The binder covers a surface of the UPF0102 protein SAMN00808754_1232 made of one face of a helix, a neighbouring strand and nearby loops. It is a 64-residue minibinder that meets this surface with its second and third helices.

Target sequence: MNCGRRQKGWQGEEVAATFLKEQGYHLRERNFRCPLGEIDIVAEEGGEIVFIEVRTRSSSAFGLPQESIDFRKQNRLRRLASFYLKQRKLHGQPCRFDVVAVLLNGQGRVARIELIRGAF

Starting binder: GERERRRVLREARRLARRMRRGEPVDVARAFATAAELGRHGLKREARALLRVIFRYQRRQRLAQ

Modelled complex:
Amino acid sequence: MNCGRRQKGWQGEEVAATFLKEQGYHLRERNFRCPLGEIDIVAEEGGEIVFIEVRTRSSSAFGLPQESIDFRKQNRLRRLASFYLKQRKLHGQPCRFDVVAVLLNGQGRVARIELIRGAF
Amino acid sequence: GERERRRVLREARRLARRMRRGEPVDVARAFATAAELGRHGLKREARALLRVIFRYQRRQRLAQ
Repeated sequence: MNCGRRQKGWQGEEVAATFLKEQGYHLRERNFRCPLGEIDIVAEEGGEIVFIEVRTRSSSAFGLPQESIDFRKQNRLRRLASFYLKQRKLHGQPCRFDVVAVLLNGQGRVARIELIRGAF
Repeated sequence: GERERRRVLREARRLARRMRRGEPVDVARAFATAAELGRHGLKREARALLRVIFRYQRRQRLAQ
């Protein structure tokens, strides 16, 4: 029942995937999973491998300082990225981490989508 | 149902035409319509509407 909070169905992940393609990203994989965790989207853009976290944010957070992905999660994502690059034989490829923020209005409906390149 | 699927398609087409013309559109309504299309298995149509929305929002921001 808590689909909107952590569910990545049509509203979150599909919107993000469609948006990234429109921005010129070539999607490699979605929902990559391994023992270390999962990566929402892996793509290629600008000659880099891009690891993408999709986040849903409410309108009440729009005007506040952006809450950064905490240090422990950043480190976990870096370890996941290293595992991915090794497994796909892409070690040595330049890479970065992006965030797609799916912004909801006060009624919980998607009102905007944002891309934060190089978020960490 | 089939009736709802046709209704959602008509609404999606109406919103897309308005957005392409630069006419005012409730963007949250447009995103909701794309989600409805997806729920009815009309995924290609949903993605097409999303692309129109993304381009519309970009144009509106540049016009500010």

All structures and binding effects here are computed, not measured. Each variant is made from, and compared with, the best design so far, called the parent.

What does F54E do, given that F54 on the binder's third helix rests against target V15, T18, F19 and I113? It is predicted to diminish binding greatly. No reliable pose emerges, probably because a charge replaces a ring on a largely nonpolar patch.

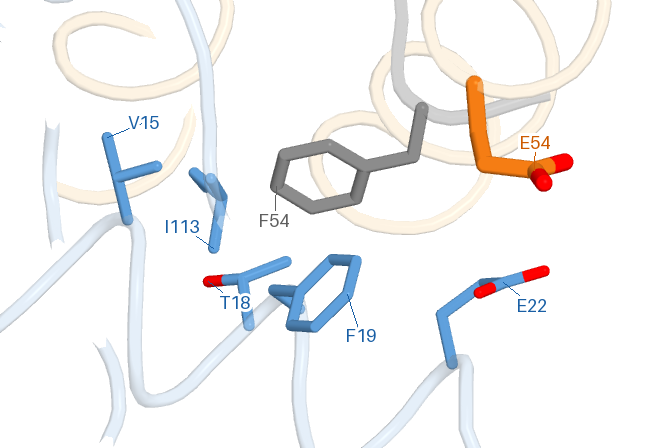
F54E by target V15, T18, F19 and I113, with the old side chain gray, the new one orange and target residues blue. Each close-up shows one of several predicted models, with close polar atoms joined by dashes; the text counts only contacts that most of the models share.

How does F31Y fare on the second helix, where F31 contacts target V110 and A111? It is superior by the score and becomes the parent. Tyrosine keeps both contacts and also reaches target V15, so its slightly longer side chain may fill the site better.

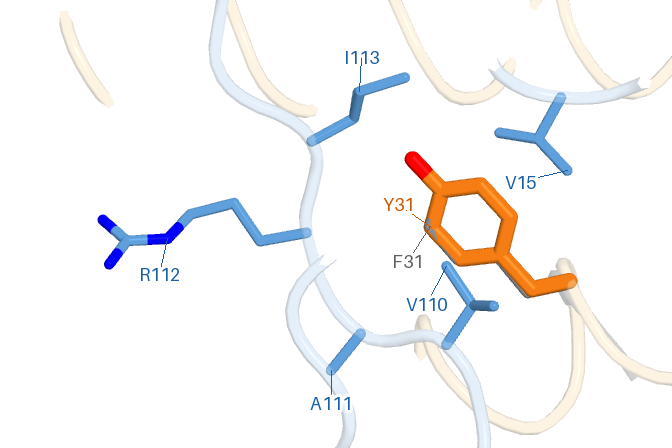
F31Y beside target V15, V110 and A111.

What about L50R+Q57T, where L50 touches target V15 and T18, and Q57 hydrogen-bonds to the backbone of target A111? The variant underperforms badly in silico and cannot be placed with confidence. A buried charge, a side chain too short for the hydrogen bond, or both could be responsible.

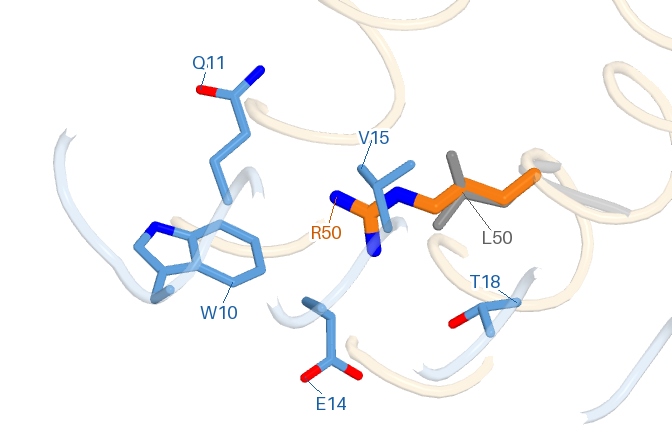
L50R laid onto the parent's pose, near target W10, V15 and T18.

Does A34L matter, when A34 has no lasting target contact? It is inferior by the score. Leucine reaches target V15 and T18, but the pose shifts. Despite new contacts with target R109, A111 and R112, binder L50 and F54 both lose target V15, suggesting that the added bulk displaces existing packing.

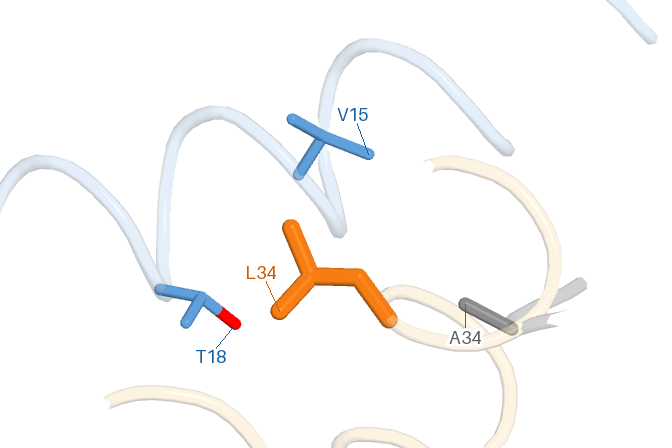
A34L with target V15 and T18.

What follows from R47K, where the arginine lies against target T18? Predicted binding is about unchanged, and the parent stays. Lysine keeps that contact and sits near the like charge of target K21. Either long side chain seems to serve.

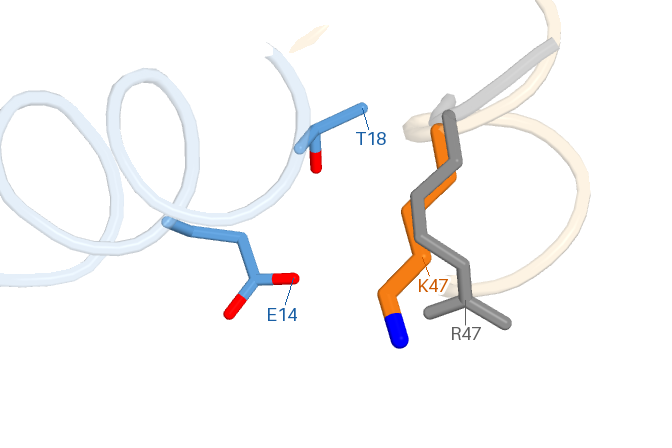
R47K near target E14 and T18.

How does Y31A compare, given that Y31 touches target V15, V110 and A111? It is far inferior by the score, with no dependable pose. A methyl group probably leaves empty the space that a ring fills.

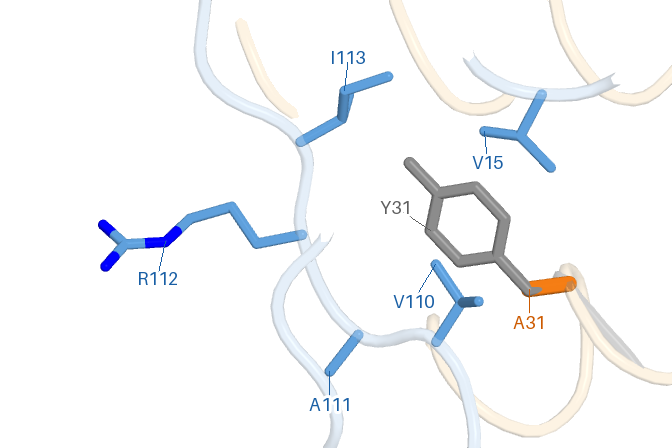
Y31A laid onto the parent's pose, by target V15, V110 and A111.

What happens with R51Q+R55L, where R51 leans on target E22 and R55 forms a salt bridge with it? The pair is predicted to diminish binding sharply, and the binder's placement becomes uncertain. Losing positive charge beside the glutamate is a likely cause, though neither edit is isolated.

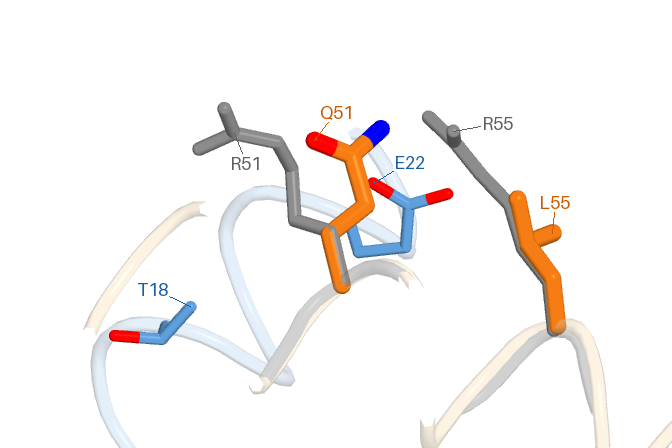
R51Q+R55L laid onto the parent's pose, with target T18 and E22.

What does A28K do where alanine only grazes target N105, R109 and V110? It underperforms heavily in silico, yielding no trustworthy pose. Lysine may be too long for this spot, or be repelled by target R109.

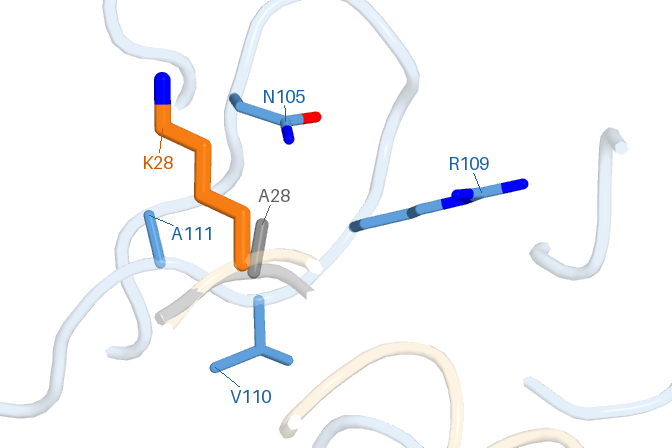
A28K beside target N105, R109 and V110.

How does A35T+R55N fare, with A35 touching target Q11 and R55 salt-bridged to target E22? It is inferior by the score. T35 keeps its contact, while N55 has no steady partner. The lost salt bridge is a plausible cause, but the threonine may contribute.

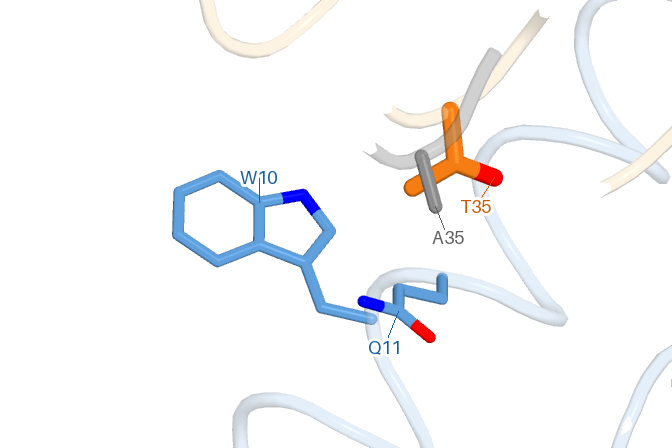
A35T near target W10 and Q11.

What comes of R39D+K43H, at two positions without consistent target contact? The pair is predicted to boost binding greatly and is carried forward. H43 settles against target W10, D39 brushes it, and binder R47 and L50 now reach it too. Fuller enclosure of the tryptophan may explain the gain, which cannot be assigned to either edit alone.

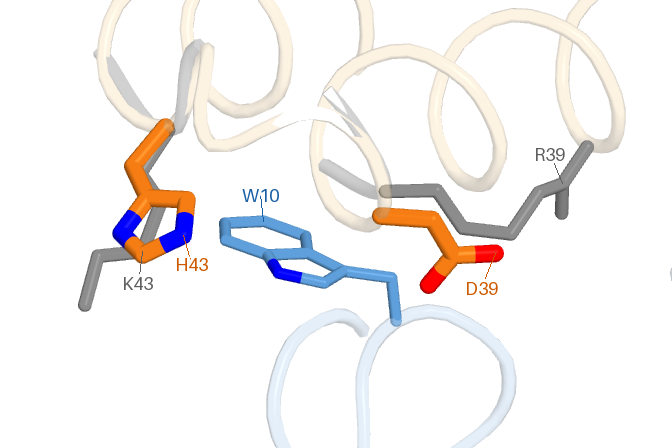
R39D+K43H around target W10.

What about L50D, now that L50 contacts target W10, V15 and T18? It is far inferior by the score. The binder adopts a different pose, with D50 salt-bridged to target R78. The original site probably cannot offset the cost of stripping water from a carboxylate.

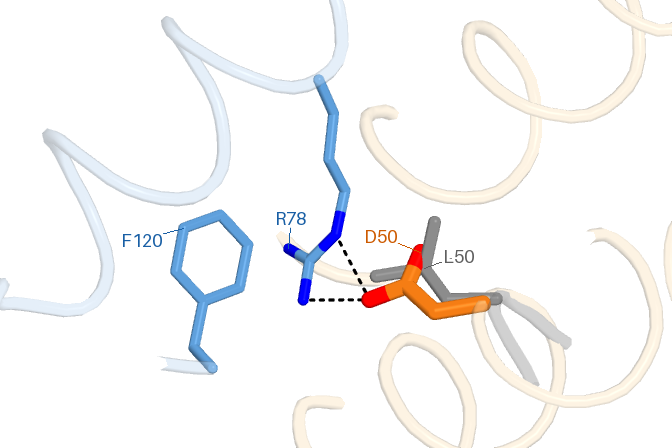
L50D with target R78 and F120, the parent laid onto the new pose.

How does F54L+Q57A compare, where F54 touches target V15, T18, F19, E22 and I113, and Q57 hydrogen-bonds to the backbone of target A111? It underperforms severely in silico, and no pose is convincing. Leucine may cover less surface than the ring, and alanine's side chain cannot hydrogen-bond. Either loss could matter.

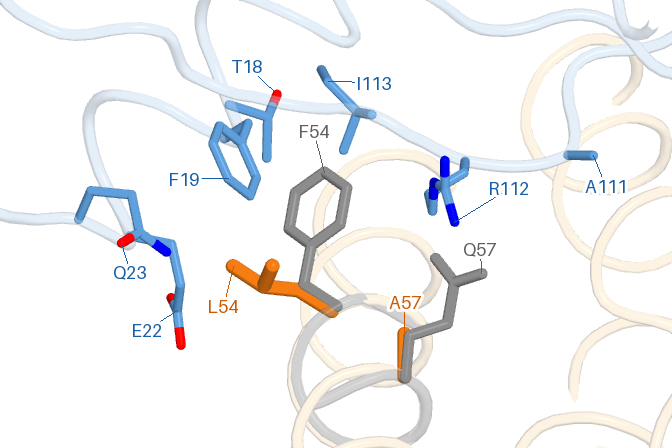
F54L+Q57A laid onto the parent's pose, near target T18, F19, A111 and I113.

Does A28S change anything where alanine lightly touches target N105, R109 and V110? It is about level by the score and is not kept. Serine hydrogen-bonds to target N105 and the backbone of V110, and rests against R109. These bonds may merely replace ones made with water.

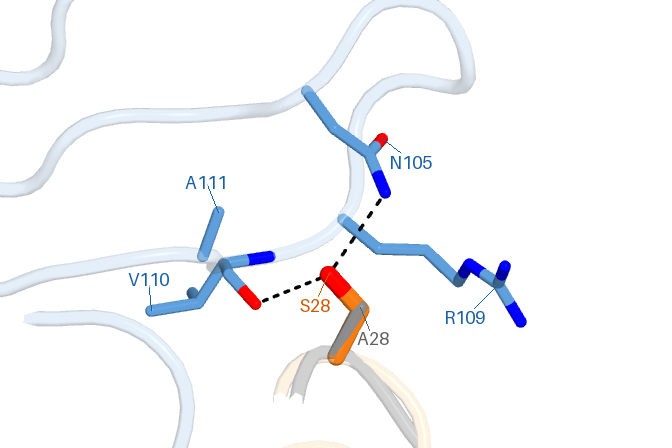
A28S beside target N105, R109 and V110.

What does Y31W do, with Y31 lying against target V110 and A111? It is predicted to diminish binding greatly, leaving the pose unresolved. The double ring is probably too bulky for a site that accepts phenylalanine and tyrosine.

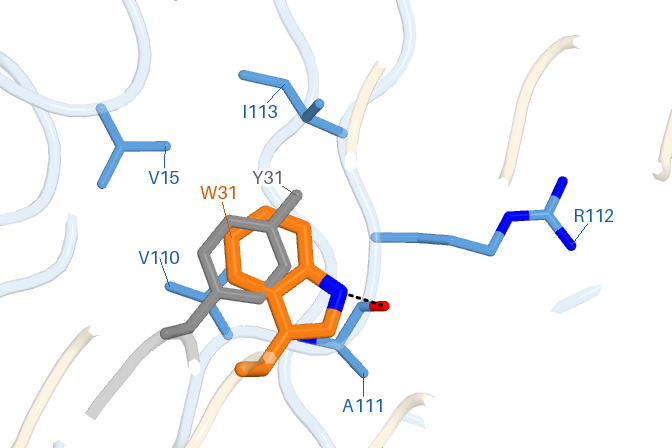
Y31W among target V15, V110, A111 and R112.

What follows from H43G, where the histidine rests on target W10? The variant outperforms in silico and becomes the parent. G43 only skims the tryptophan, but the backbone of binder G38 gains a hydrogen bond to it. Removing the side chain may allow that closer approach.

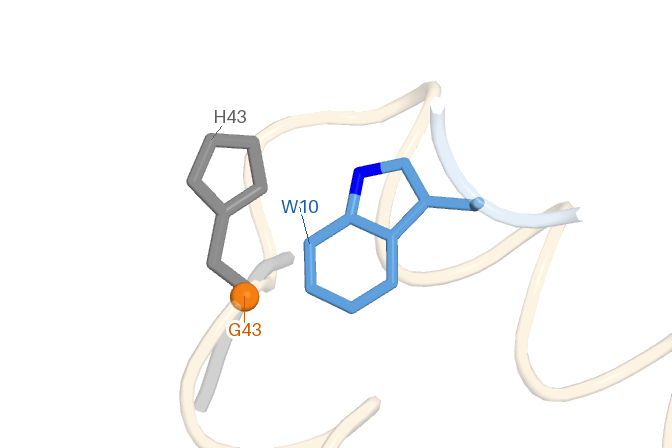
H43G next to target W10.

How does L50Y fare at the leucine that touches target W10, V15 and T18? It is far inferior by the score. The pose shifts, and Y50 contacts target V110 and hydrogen-bonds to its backbone, while binder A35, G38 and A46 lose target W10. The ring probably does not fit where leucine does.

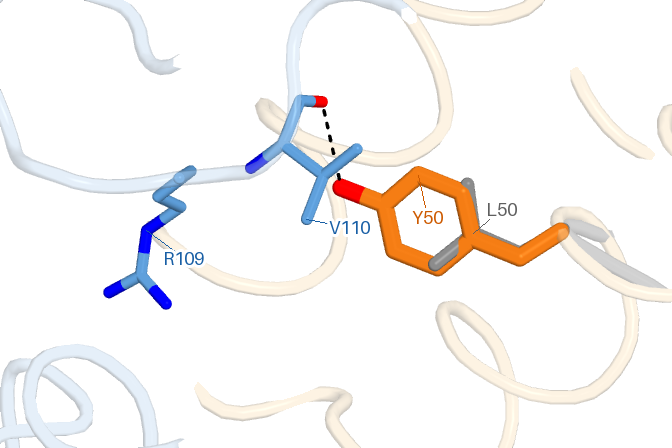
L50Y with target R109 and V110, the parent laid onto the new pose.

And L50Y+R55N, which changes that same leucine along with the arginine bridging to target E22? It too underperforms by a wide margin in silico. Y50 again moves to target V110, the same contacts with target W10 disappear, and N55 hardly reaches target E22. Since L50Y alone produces a similar shift, it probably suffices to explain the result.

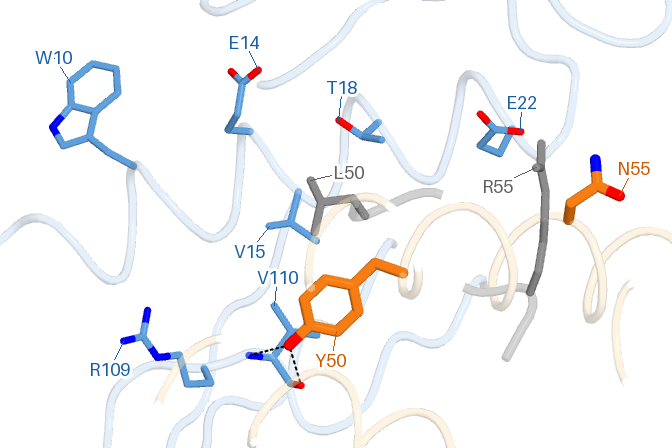
L50Y+R55N with target W10, V15, T18, E22 and V110.

What happens with A32P+F54Y, where A32 brushes target R109 and F54 covers target V15, T18, F19 and E22? The pair is predicted to diminish binding steeply, with no well-defined pose. Proline may disrupt the second helix, or the added hydroxyl may suit the patch poorly. The two effects cannot be separated.

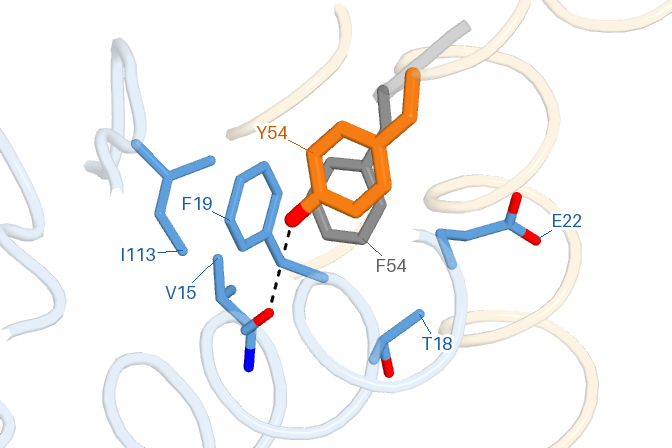
F54Y by target V15, T18, F19 and E22.

The best design overall is the H43G variant, which differs from the start by F31Y+R39D+K43G. It is far superior to the start by the score, and its interface is predicted with confidence.

Final binder: GERERRRVLREARRLARRMRRGEPVDVARAYATAAELGDHGLGREARALLRVIFRYQRRQRLAQ

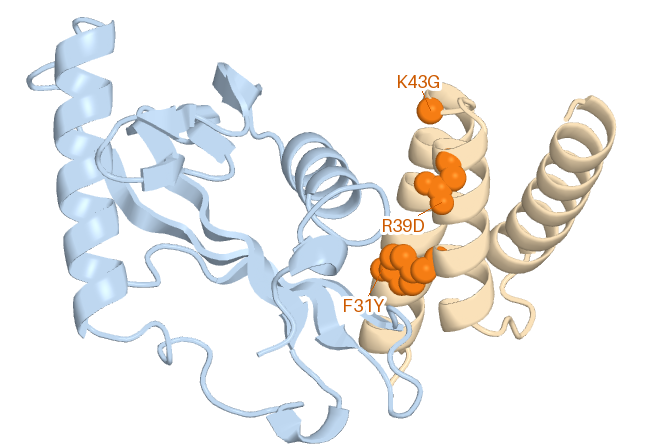
The final complex, with the target pale blue, the binder pale orange and side chains that differ from the start as orange spheres.

For this target, the predictions favor a closely fitted, largely nonpolar core: binder L50 against target W10, V15 and T18, and binder F54 against target V15, T18, F19 and E22. Binder position 31 needs a single aromatic ring, preferably tyrosine, against target V110, A111 and R112.

They also favor surrounding target W10 with binder A35, A46, R47 and L50 and a backbone hydrogen bond from G38, an arrangement seen with aspartate at 39 and glycine at 43. Binder position 28 suits a small residue, and 47 accepts arginine or lysine. Binder R51 and R55 beside target E22, and binder Q57 at the backbone of target A111, appear worth keeping, although they are changed only in paired edits.

The predictions disfavor charge at binder positions 50 and 54, tyrosine at 50, alanine or tryptophan at 31, lysine at 28 and leucine at 34. In these variants, new contacts that come with a displaced core do not improve predicted binding.